Target, a YCII-related domain-containing protein from Propionibacteriaceae: MGTEARGGTGHQGGAVQGERGTVRDAHAGQPSGPILGAMPTYAVHYLYSDDTDKRMQVRPDHRDYLAKQDGLLAGGAYPPSEEPPAGLLIFRGESREAVAAILAEDPYQTNGLVKEVRIVEWRPVLGSAIDHLN

Starting binder, a 121-residue nanobody (VHH): QVQLVESGGGLVQAGGSLRLSCAASGYTDSFRVMGWFRQAPGKEREGVAAMLILEDITLYADSVKGRFTISRDKGKNTVYLQMDSLKPEDTATYYCAAITITSSGTISIHWGQGTQVTVSS

Folding the sequences together gives this model.
Amino acid sequence: MGTEARGGTGHQGGAVQGERGTVRDAHAGQPSGPILGAMPTYAVHYLYSDDTDKRMQVRPDHRDYLAKQDGLLAGGAYPPSEEPPAGLLIFRGESREAVAAILAEDPYQTNGLVKEVRIVEWRPVLGSAIDHLN
Amino acid sequence: QVQLVESGGGLVQAGGSLRLSCAASGYTDSFRVMGWFRQAPGKEREGVAAMLILEDITLYADSVKGRFTISRDKGKNTVYLQMDSLKPEDTATYYCAAITITSSGTISIHWGQGTQVTVSS
């Protein structure tokens, strides 16, 4: 399976504003220039374990953890269906590996509640949410 | 089959130093992140330090910056955690972790069994 090409100009001054980079990372913090310092965006697909009761017990810790992450743009669970329970996060990060390292600390992962995590670079280019429209 | 084996834990006085080692064996050329987590009794497991293998970038928890240093022996698939200026709050079981990422983006986390570090006051 090939990955999405990284071409294009989707990189903008990143959401790396707040305490950006200088506190958690050794890499250079970044300015808000038009194209310099833009960070890639990733779609993160969680496939959850069948242990729904434990997942609900851990959910507050999971939500608290994610709320602290400057890179989290959006997150949600898929509604119940015939498919196994799953969720989607939209994350900014320096690389897929950096996002993976952050998500390894997720209480859902450290409590064994995630069967699979898939992280794919995603270039948002269309839609009303492009300007952080909520 | 991937195995991660930690060593180097023990009892040390506050202000002292320890060096943890994690030796990886099995099919290891797909590792993309290696690092250390810790878990104190009654607390959640937390990340301590990580190395992004391809980028050769290190990451640290704020609580250990300036005191802990992660490094890697590229020839032996071994990662180290040098822990200096140890404090009683560093007392925990320390786990080595390795993350593989497939070309399709699926991640897997491999854990060691842990090594105890106890820092006495």

The site comprised a helical face of the target, running from Arg96 to Thr110, the loop just before it, and a strand from Glu116 to Val120. In the starting design, the binder's CDR3 paired with the strand through backbone hydrogen bonds and leaned on the helix. CDR1 and CDR2 gathered around target Glu97, and framework residues met target Ala104 and Glu105. All structures and binding outcomes described here were computed, not measured.

Residues were numbered sequentially along each chain, not by an antibody scheme. Every mutation was made in the binder, on the best design available at the time, termed the template.

Trial 1 changed isoleucine 101 to alanine, in CDR3. The isoleucine had rested against target Arg96 and Glu97. The predicted effect on binding, judged against the template, was a large reduction. The variant could not be placed on the target with confidence. Alanine probably left uncovered the nonpolar stems of these two charged residues.

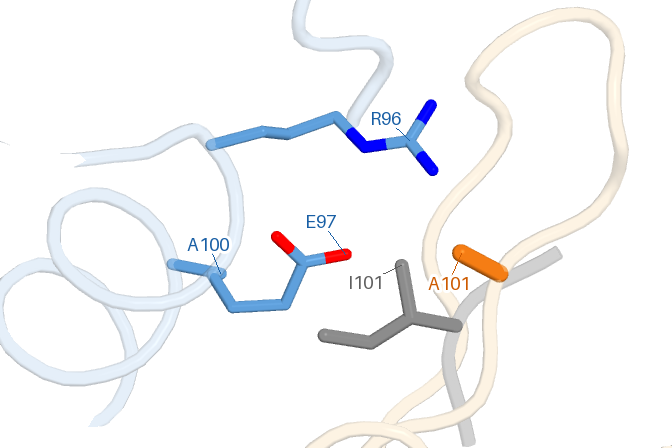
Isoleucine 101 to alanine near target Arg96, Glu97 and Ala100, with the old side chain in gray, the new one in orange and target residues in blue. In every panel, a dashed line is a polar contact in that particular model; the text goes by what most predictions agree on, which may be fewer bonds.

Trial 2 changed valine 33 to arginine, in CDR1, where the valine had touched target Glu97. The variant's modelled hold on the target was much looser than the template's, and no reliable binding arrangement emerged. Although arginine could in principle pair with glutamate, it was probably too long for a space that valine fitted.

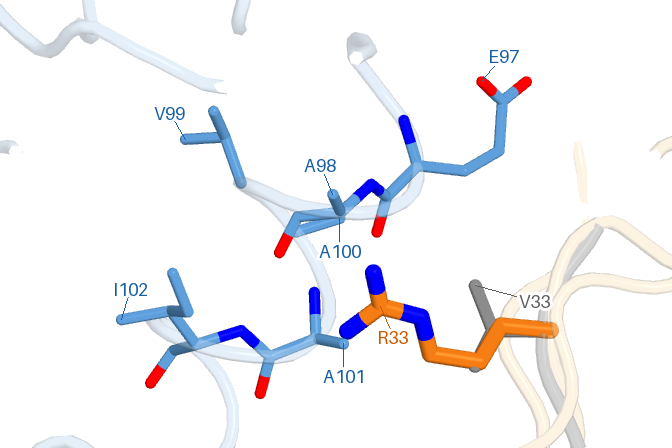
Valine 33 to arginine, overlaid on the earlier pose, beside target Glu97 through Ile102.

Trial 3 changed isoleucine 99 to leucine, at a CDR3 position in contact with target Ala100. Binding was expected to be weaker than the template's, and the variant's placement was uncertain. The two residues have the same size but branch at different carbons, which suggested that shape mattered against this part of the helix.

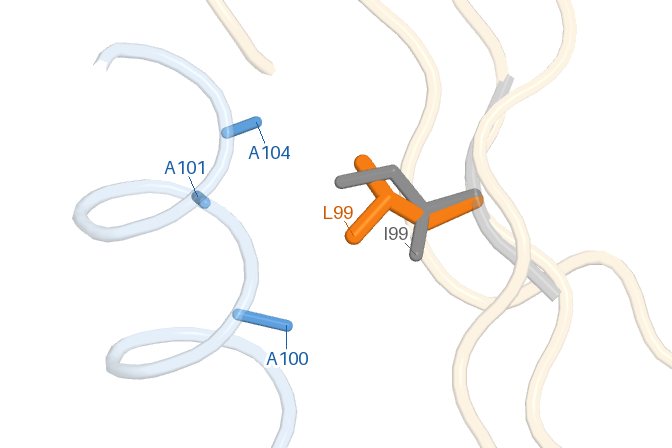
Isoleucine 99 to leucine, overlaid on the earlier pose, with target Ala100, Ala101 and Ala104.

Trial 4 changed serine 103 to isoleucine and threonine 106 to valine, both in CDR3. The serine had grazed target Arg96, and the threonine had lain against target Glu116. The computed interface was about as good as the template's. The binder shifted, Ile103 still only grazed Arg96, and Val106 touched both Glu116 and target Arg118. The added nonpolar surface apparently bought little, and the template was retained.

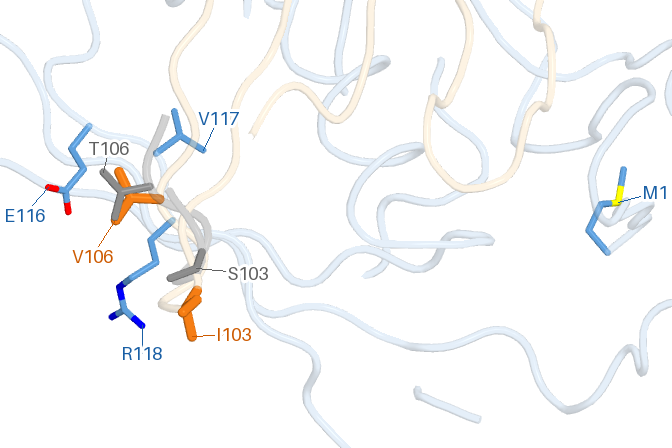
Serine 103 to isoleucine and threonine 106 to valine, with target Glu116, Val117 and Arg118.

Trial 5 combined arginine 32 to asparagine in CDR1, leucine 52 to tyrosine in CDR2 and isoleucine 107 to leucine in CDR3. Arg32 had contacted target Glu97, and Leu52 both Glu97 and Ala98. Ile107 had touched target Ala100, Val117 and Ile119, with a backbone hydrogen bond to Val117. The variant showed greatly reduced predicted binding and adopted no dependable pose. Crowding by the tyrosine or altered branching at position 107 was plausible, but no single mutation could be blamed.

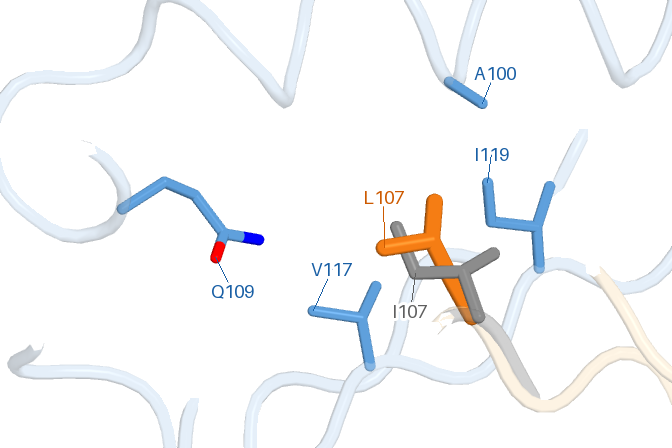
Isoleucine 107 to leucine, with target Ala100, Gln109, Val117 and Ile119.

Trial 6 changed threonine 106 to tyrosine, replacing the residue that lay against target Glu116. The predicted effect on binding was an improvement, and the variant became the template. In a shifted pose, Tyr106 contacted both Glu116 and Arg118, whose side chains project from the same face of the target strand. Valine had reached both in trial 4 without evident benefit, so the gain probably came from the broad aromatic ring, which can lie across long side chains and interact favorably with arginine.

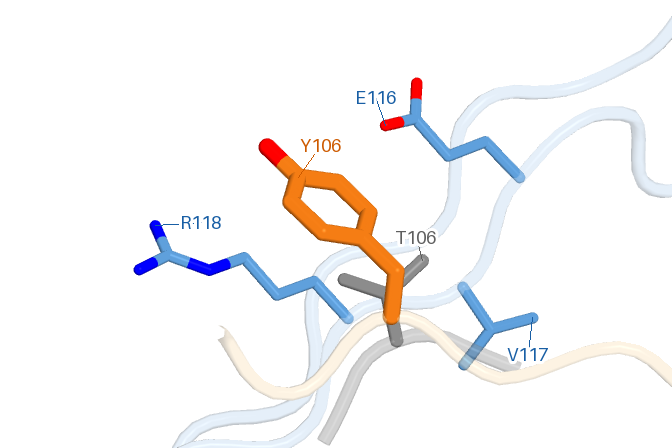
Threonine 106 to tyrosine, with target Glu116, Val117 and Arg118.

Trial 7 changed isoleucine 99 to valine and isoleucine 101 to leucine. The former isoleucine had met target Ala100, and the latter target Arg96 and Glu97. The variant's hold was predicted to be far looser than the template's, and it found no convincing position on the target. The mutations were not separated, but together with trials 1 and 3 they suggested a close fit between these isoleucines and the helix.

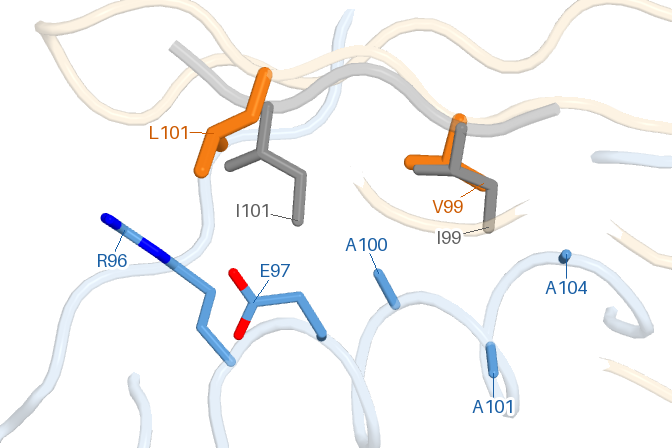
Isoleucine 99 to valine and isoleucine 101 to leucine, with target Arg96, Glu97, Ala100 and Ala104.

Trial 8 changed isoleucine 57 to lysine, in CDR2, and isoleucine 107 to valine. Ile57 had made no consistent contact, whereas Ile107 had touched target Ala100, Val117 and Ile119. Binding was expected to be stronger than the template's, and both mutations were carried forward. The binder shifted, and Lys57 formed a salt bridge with target Glu94. Val107 gave up Ala100 but kept the other two contacts and the backbone bond to Val117, consistent with valine's preference for strands. The new charge pair was a plausible source of the gain, although neither mutation was tested alone.

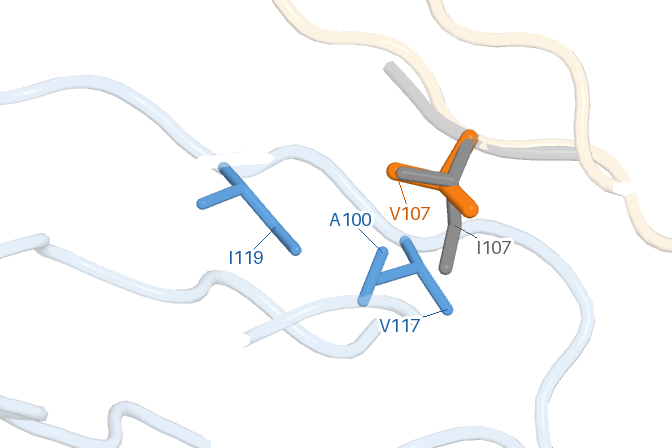
Isoleucine 107 to valine, with the old binder overlaid on the new pose, near target Ala100, Val117 and Ile119.

Trial 9 changed aspartate 56 to threonine, in CDR2, and glycine 105 to arginine, in CDR3. Asp56 had no regular partner, and Gly105 had made a backbone hydrogen bond with target Ile119. The modelled interface was much worse than the template's. Thr56 remained out of contact. Arg105 kept the backbone bond and touched target Val120 and Arg96, bringing two positive charges together. The pose moved, and binder Val33 lost a contact it had made with target Ala101 in the template. Repulsion, or simply a side chain where glycine had none, may have contributed.

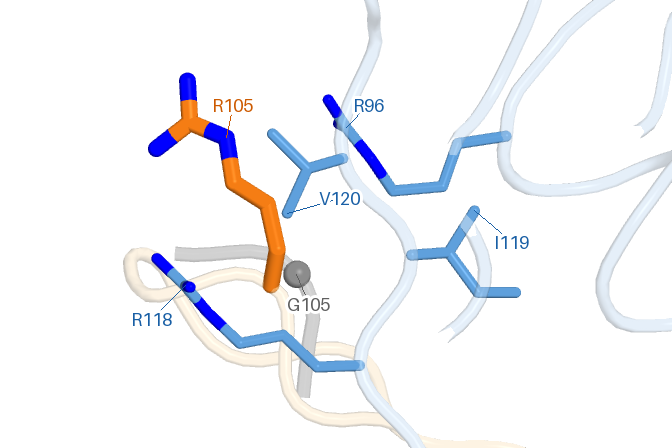
Glycine 105 to arginine, with target Arg96, Arg118, Ile119 and Val120.

Trial 10 changed leucine 54 to arginine, in CDR2, and isoleucine 101 to tryptophan. Leu54 had brushed target Glu97, and Ile101 had rested on target Arg96 and Glu97. The variant showed sharply reduced predicted binding. Arg54 found no stable partner, while Trp101 kept the isoleucine's contacts and added target Ala100. Binder Arg32 gained a salt bridge with Glu97, and Val33 lost target Ala101. The added contacts did not account for the decline, though the bulky ring may have pushed the binder out of its better fit.

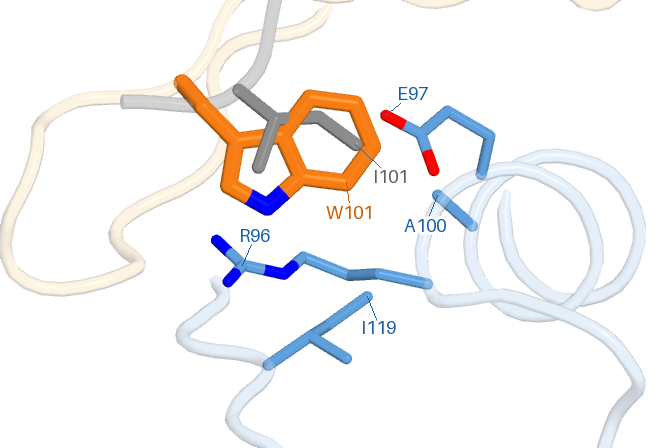
Isoleucine 101 to tryptophan, with target Arg96, Glu97, Ala100 and Ile119.

Trial 11 changed serine 108 to lysine, at a CDR3 position without lasting target contact. The predicted effect on binding was neutral, and the template was unchanged. Despite a shift in pose, the lysine also engaged nothing, probably because it faced solvent.

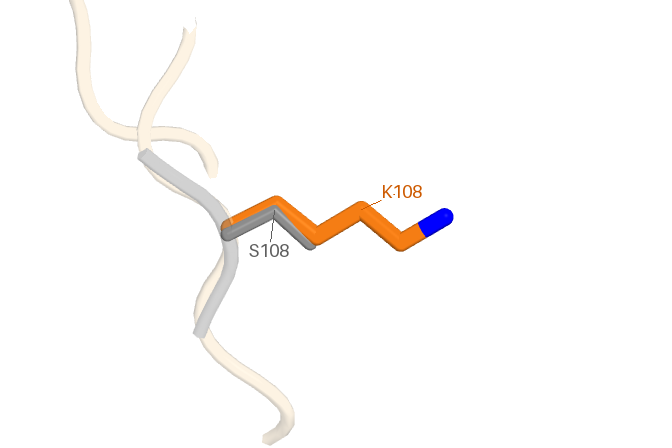
Serine 108 to lysine, with no target residue near enough to be drawn.

Trial 12 combined arginine 32 to asparagine and methionine 34 to serine, in CDR1, with leucine 59 to isoleucine, in CDR2. Arg32 had lain against target Glu97, while the other two had no steady contact in the template. The modelled hold was neither firmer nor looser, and the mutations were not kept. Asn32 touched Glu97 and hydrogen-bonded to it, Ser34 made no contact, and Ile59 skimmed target Met1. The pose shifted and Val33 lost target Ala101. Small gains and losses may have cancelled.

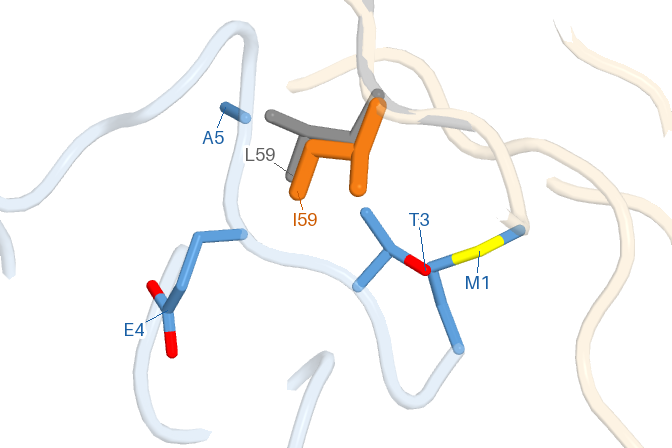
Leucine 59 to isoleucine, with the old binder overlaid on the new pose, near target Met1, Thr3, Glu4 and Ala5.

Trial 13 changed leucine 54 to glutamine and aspartate 56 to glutamine. The leucine had only brushed target Glu97, and the aspartate had been free. Binding was expected to be on par with the template's, which was retained. The glutamines behaved like the residues they replaced, although the binder moved and Val33 again lost target Ala101. Both positions seemed peripheral, which pointed toward positions 105 and 101 as the likelier causes in trials 9 and 10.

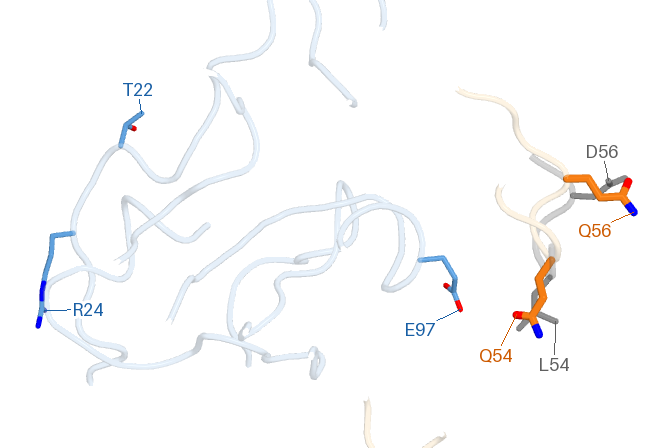
Leucine 54 to glutamine and aspartate 56 to glutamine, with target Thr22, Arg24 and Glu97.

Trial 14 combined lysine 57 to tryptophan, tyrosine 106 to aspartate and, in CDR3, isoleucine 109 to threonine. Lys57 had paired with target Glu94, Tyr106 had covered target Glu116 and Arg118, and Ile109 had met target Ala104. The computed interface was far worse than the template's. In the shifted pose, Trp57 touched Glu94 without a salt bridge, Asp106 contacted only Arg118, and Thr109 made glancing contact with target Ala104 and Gln109. A charge pair, a ring and a nonpolar contact were given up together, and any of them could have mattered.

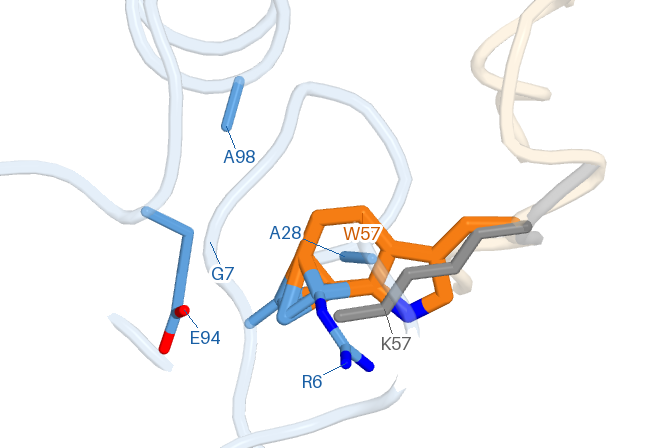
Lysine 57 to tryptophan, with the old binder overlaid on the new pose, near target Glu94 and Ala98.

Trial 15 combined isoleucine 101 to valine, glycine 105 to aspartate and tyrosine 106 to threonine. These residues had engaged, respectively, target Arg96 and Glu97, the target Ile119 backbone, and target Glu116 and Arg118. The variant showed greatly reduced predicted binding. Val101 lost Glu97 and Thr106 lost Arg118. Asp105 kept the backbone bond, touched target Val120 and formed a salt bridge with Arg96. As the pose moved, binder Arg32 paired with Glu97 and binder Ile109 reached target Gln109. The new salt bridges apparently could not offset poorer packing, the loss of glycine, or both.

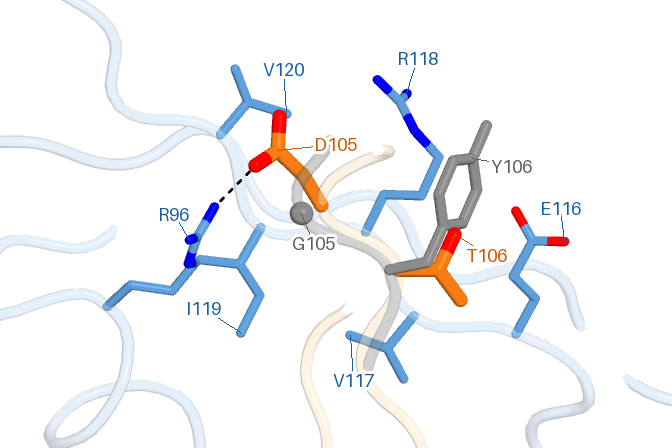
Glycine 105 to aspartate and tyrosine 106 to threonine, with target Arg96 and Glu116 through Val120.

Trial 16 combined arginine 32 to asparagine, threonine 58 to serine in CDR2, and serine 108 to lysine. Only Arg32 had steadily touched the target, at Glu97. The predicted effect on binding was an improvement, and the triple variant became the template. Asn32 kept that contact and added a hydrogen bond, as its amide can donate one to a carboxylate. Ser58 and Lys108 had no partners, the pose shifted, and Val33 lost target Ala101. Asn32 had bonded likewise in trial 12 without a net gain, and Lys108 alone had been neutral, so the contacts did not fully explain the result.

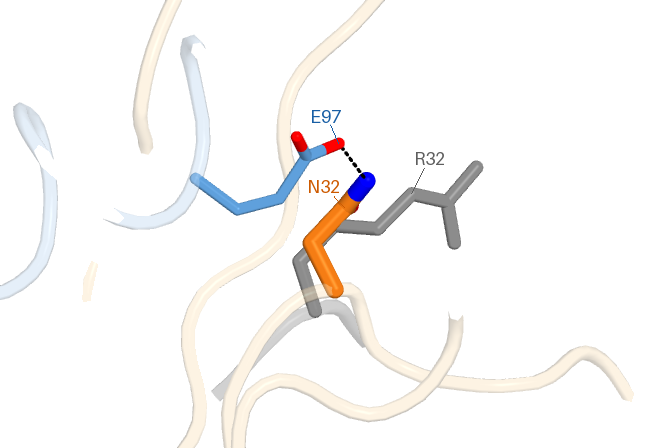
Arginine 32 to asparagine, with target Glu97.

Trial 17 changed tyrosine 106 to phenylalanine, removing the hydroxyl from the ring that lay on target Glu116 and Arg118. The modelled hold was about as firm as the template's, and tyrosine was retained. Phe106 kept both contacts through a shift in pose, suggesting that the ring mattered more than its hydroxyl.

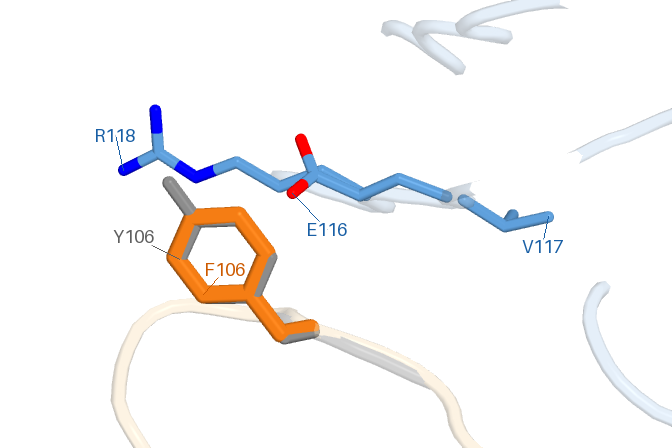
Tyrosine 106 to phenylalanine, with target Glu116, Val117 and Arg118.

The best design overall was that of trial 16, carrying Asn32, Lys57, Ser58, Tyr106, Val107 and Lys108. Its interface was modelled with confidence, and its predicted binding was far better than that of the starting design.

Final binder: QVQLVESGGGLVQAGGSLRLSCAASGYTDSFNVMGWFRQAPGKEREGVAAMLILEDKSLYADSVKGRFTISRDKGKNTVYLQMDSLKPEDTATYYCAAITITSSGYVKIHWGQGTQVTVSS

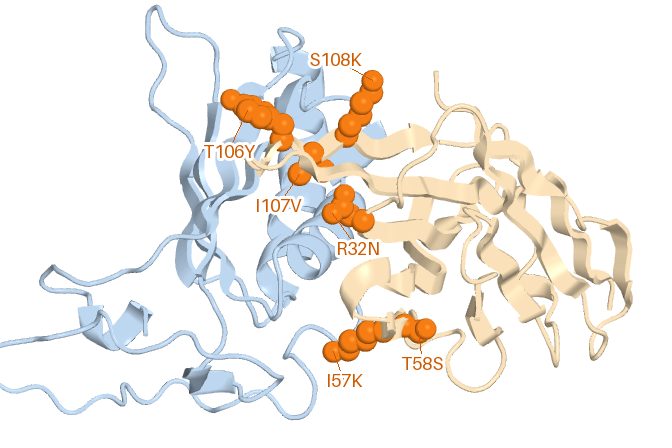
The final complex, with the target in pale blue, the binder in pale orange and side chains differing from the start as orange spheres.

The predictions favored a binder whose CDR3 paired with the target strand, with backbone hydrogen bonds from Ser104, Gly105 and Val107 to target Arg118, Ile119 and Val117, respectively. Along this segment they favored glycine at 105, an aromatic ring at 106 across target Glu116 and Arg118, and a beta-branched nonpolar residue at 107. Against the helix, the favored residues were isoleucine at 99 and 101 and compact valine at 33, with binder Leu52, Phe37 and Ile109 completing the packing. At the edge, the best design placed a lysine at 57 opposite target Glu94 and a hydrogen-bonding asparagine at 32 beside target Glu97, though neither was tested in isolation. Binder positions 54, 56, 103 and 108 appeared more tolerant.

The changes to avoid, on these predictions, were arginine at 33 and any resizing or reshaping of the isoleucines at 99 and 101. Charged residues at 105 were also suspect, although they were tried only in combination. Extra salt bridges did not rescue variants in which this closely fitted core had been altered.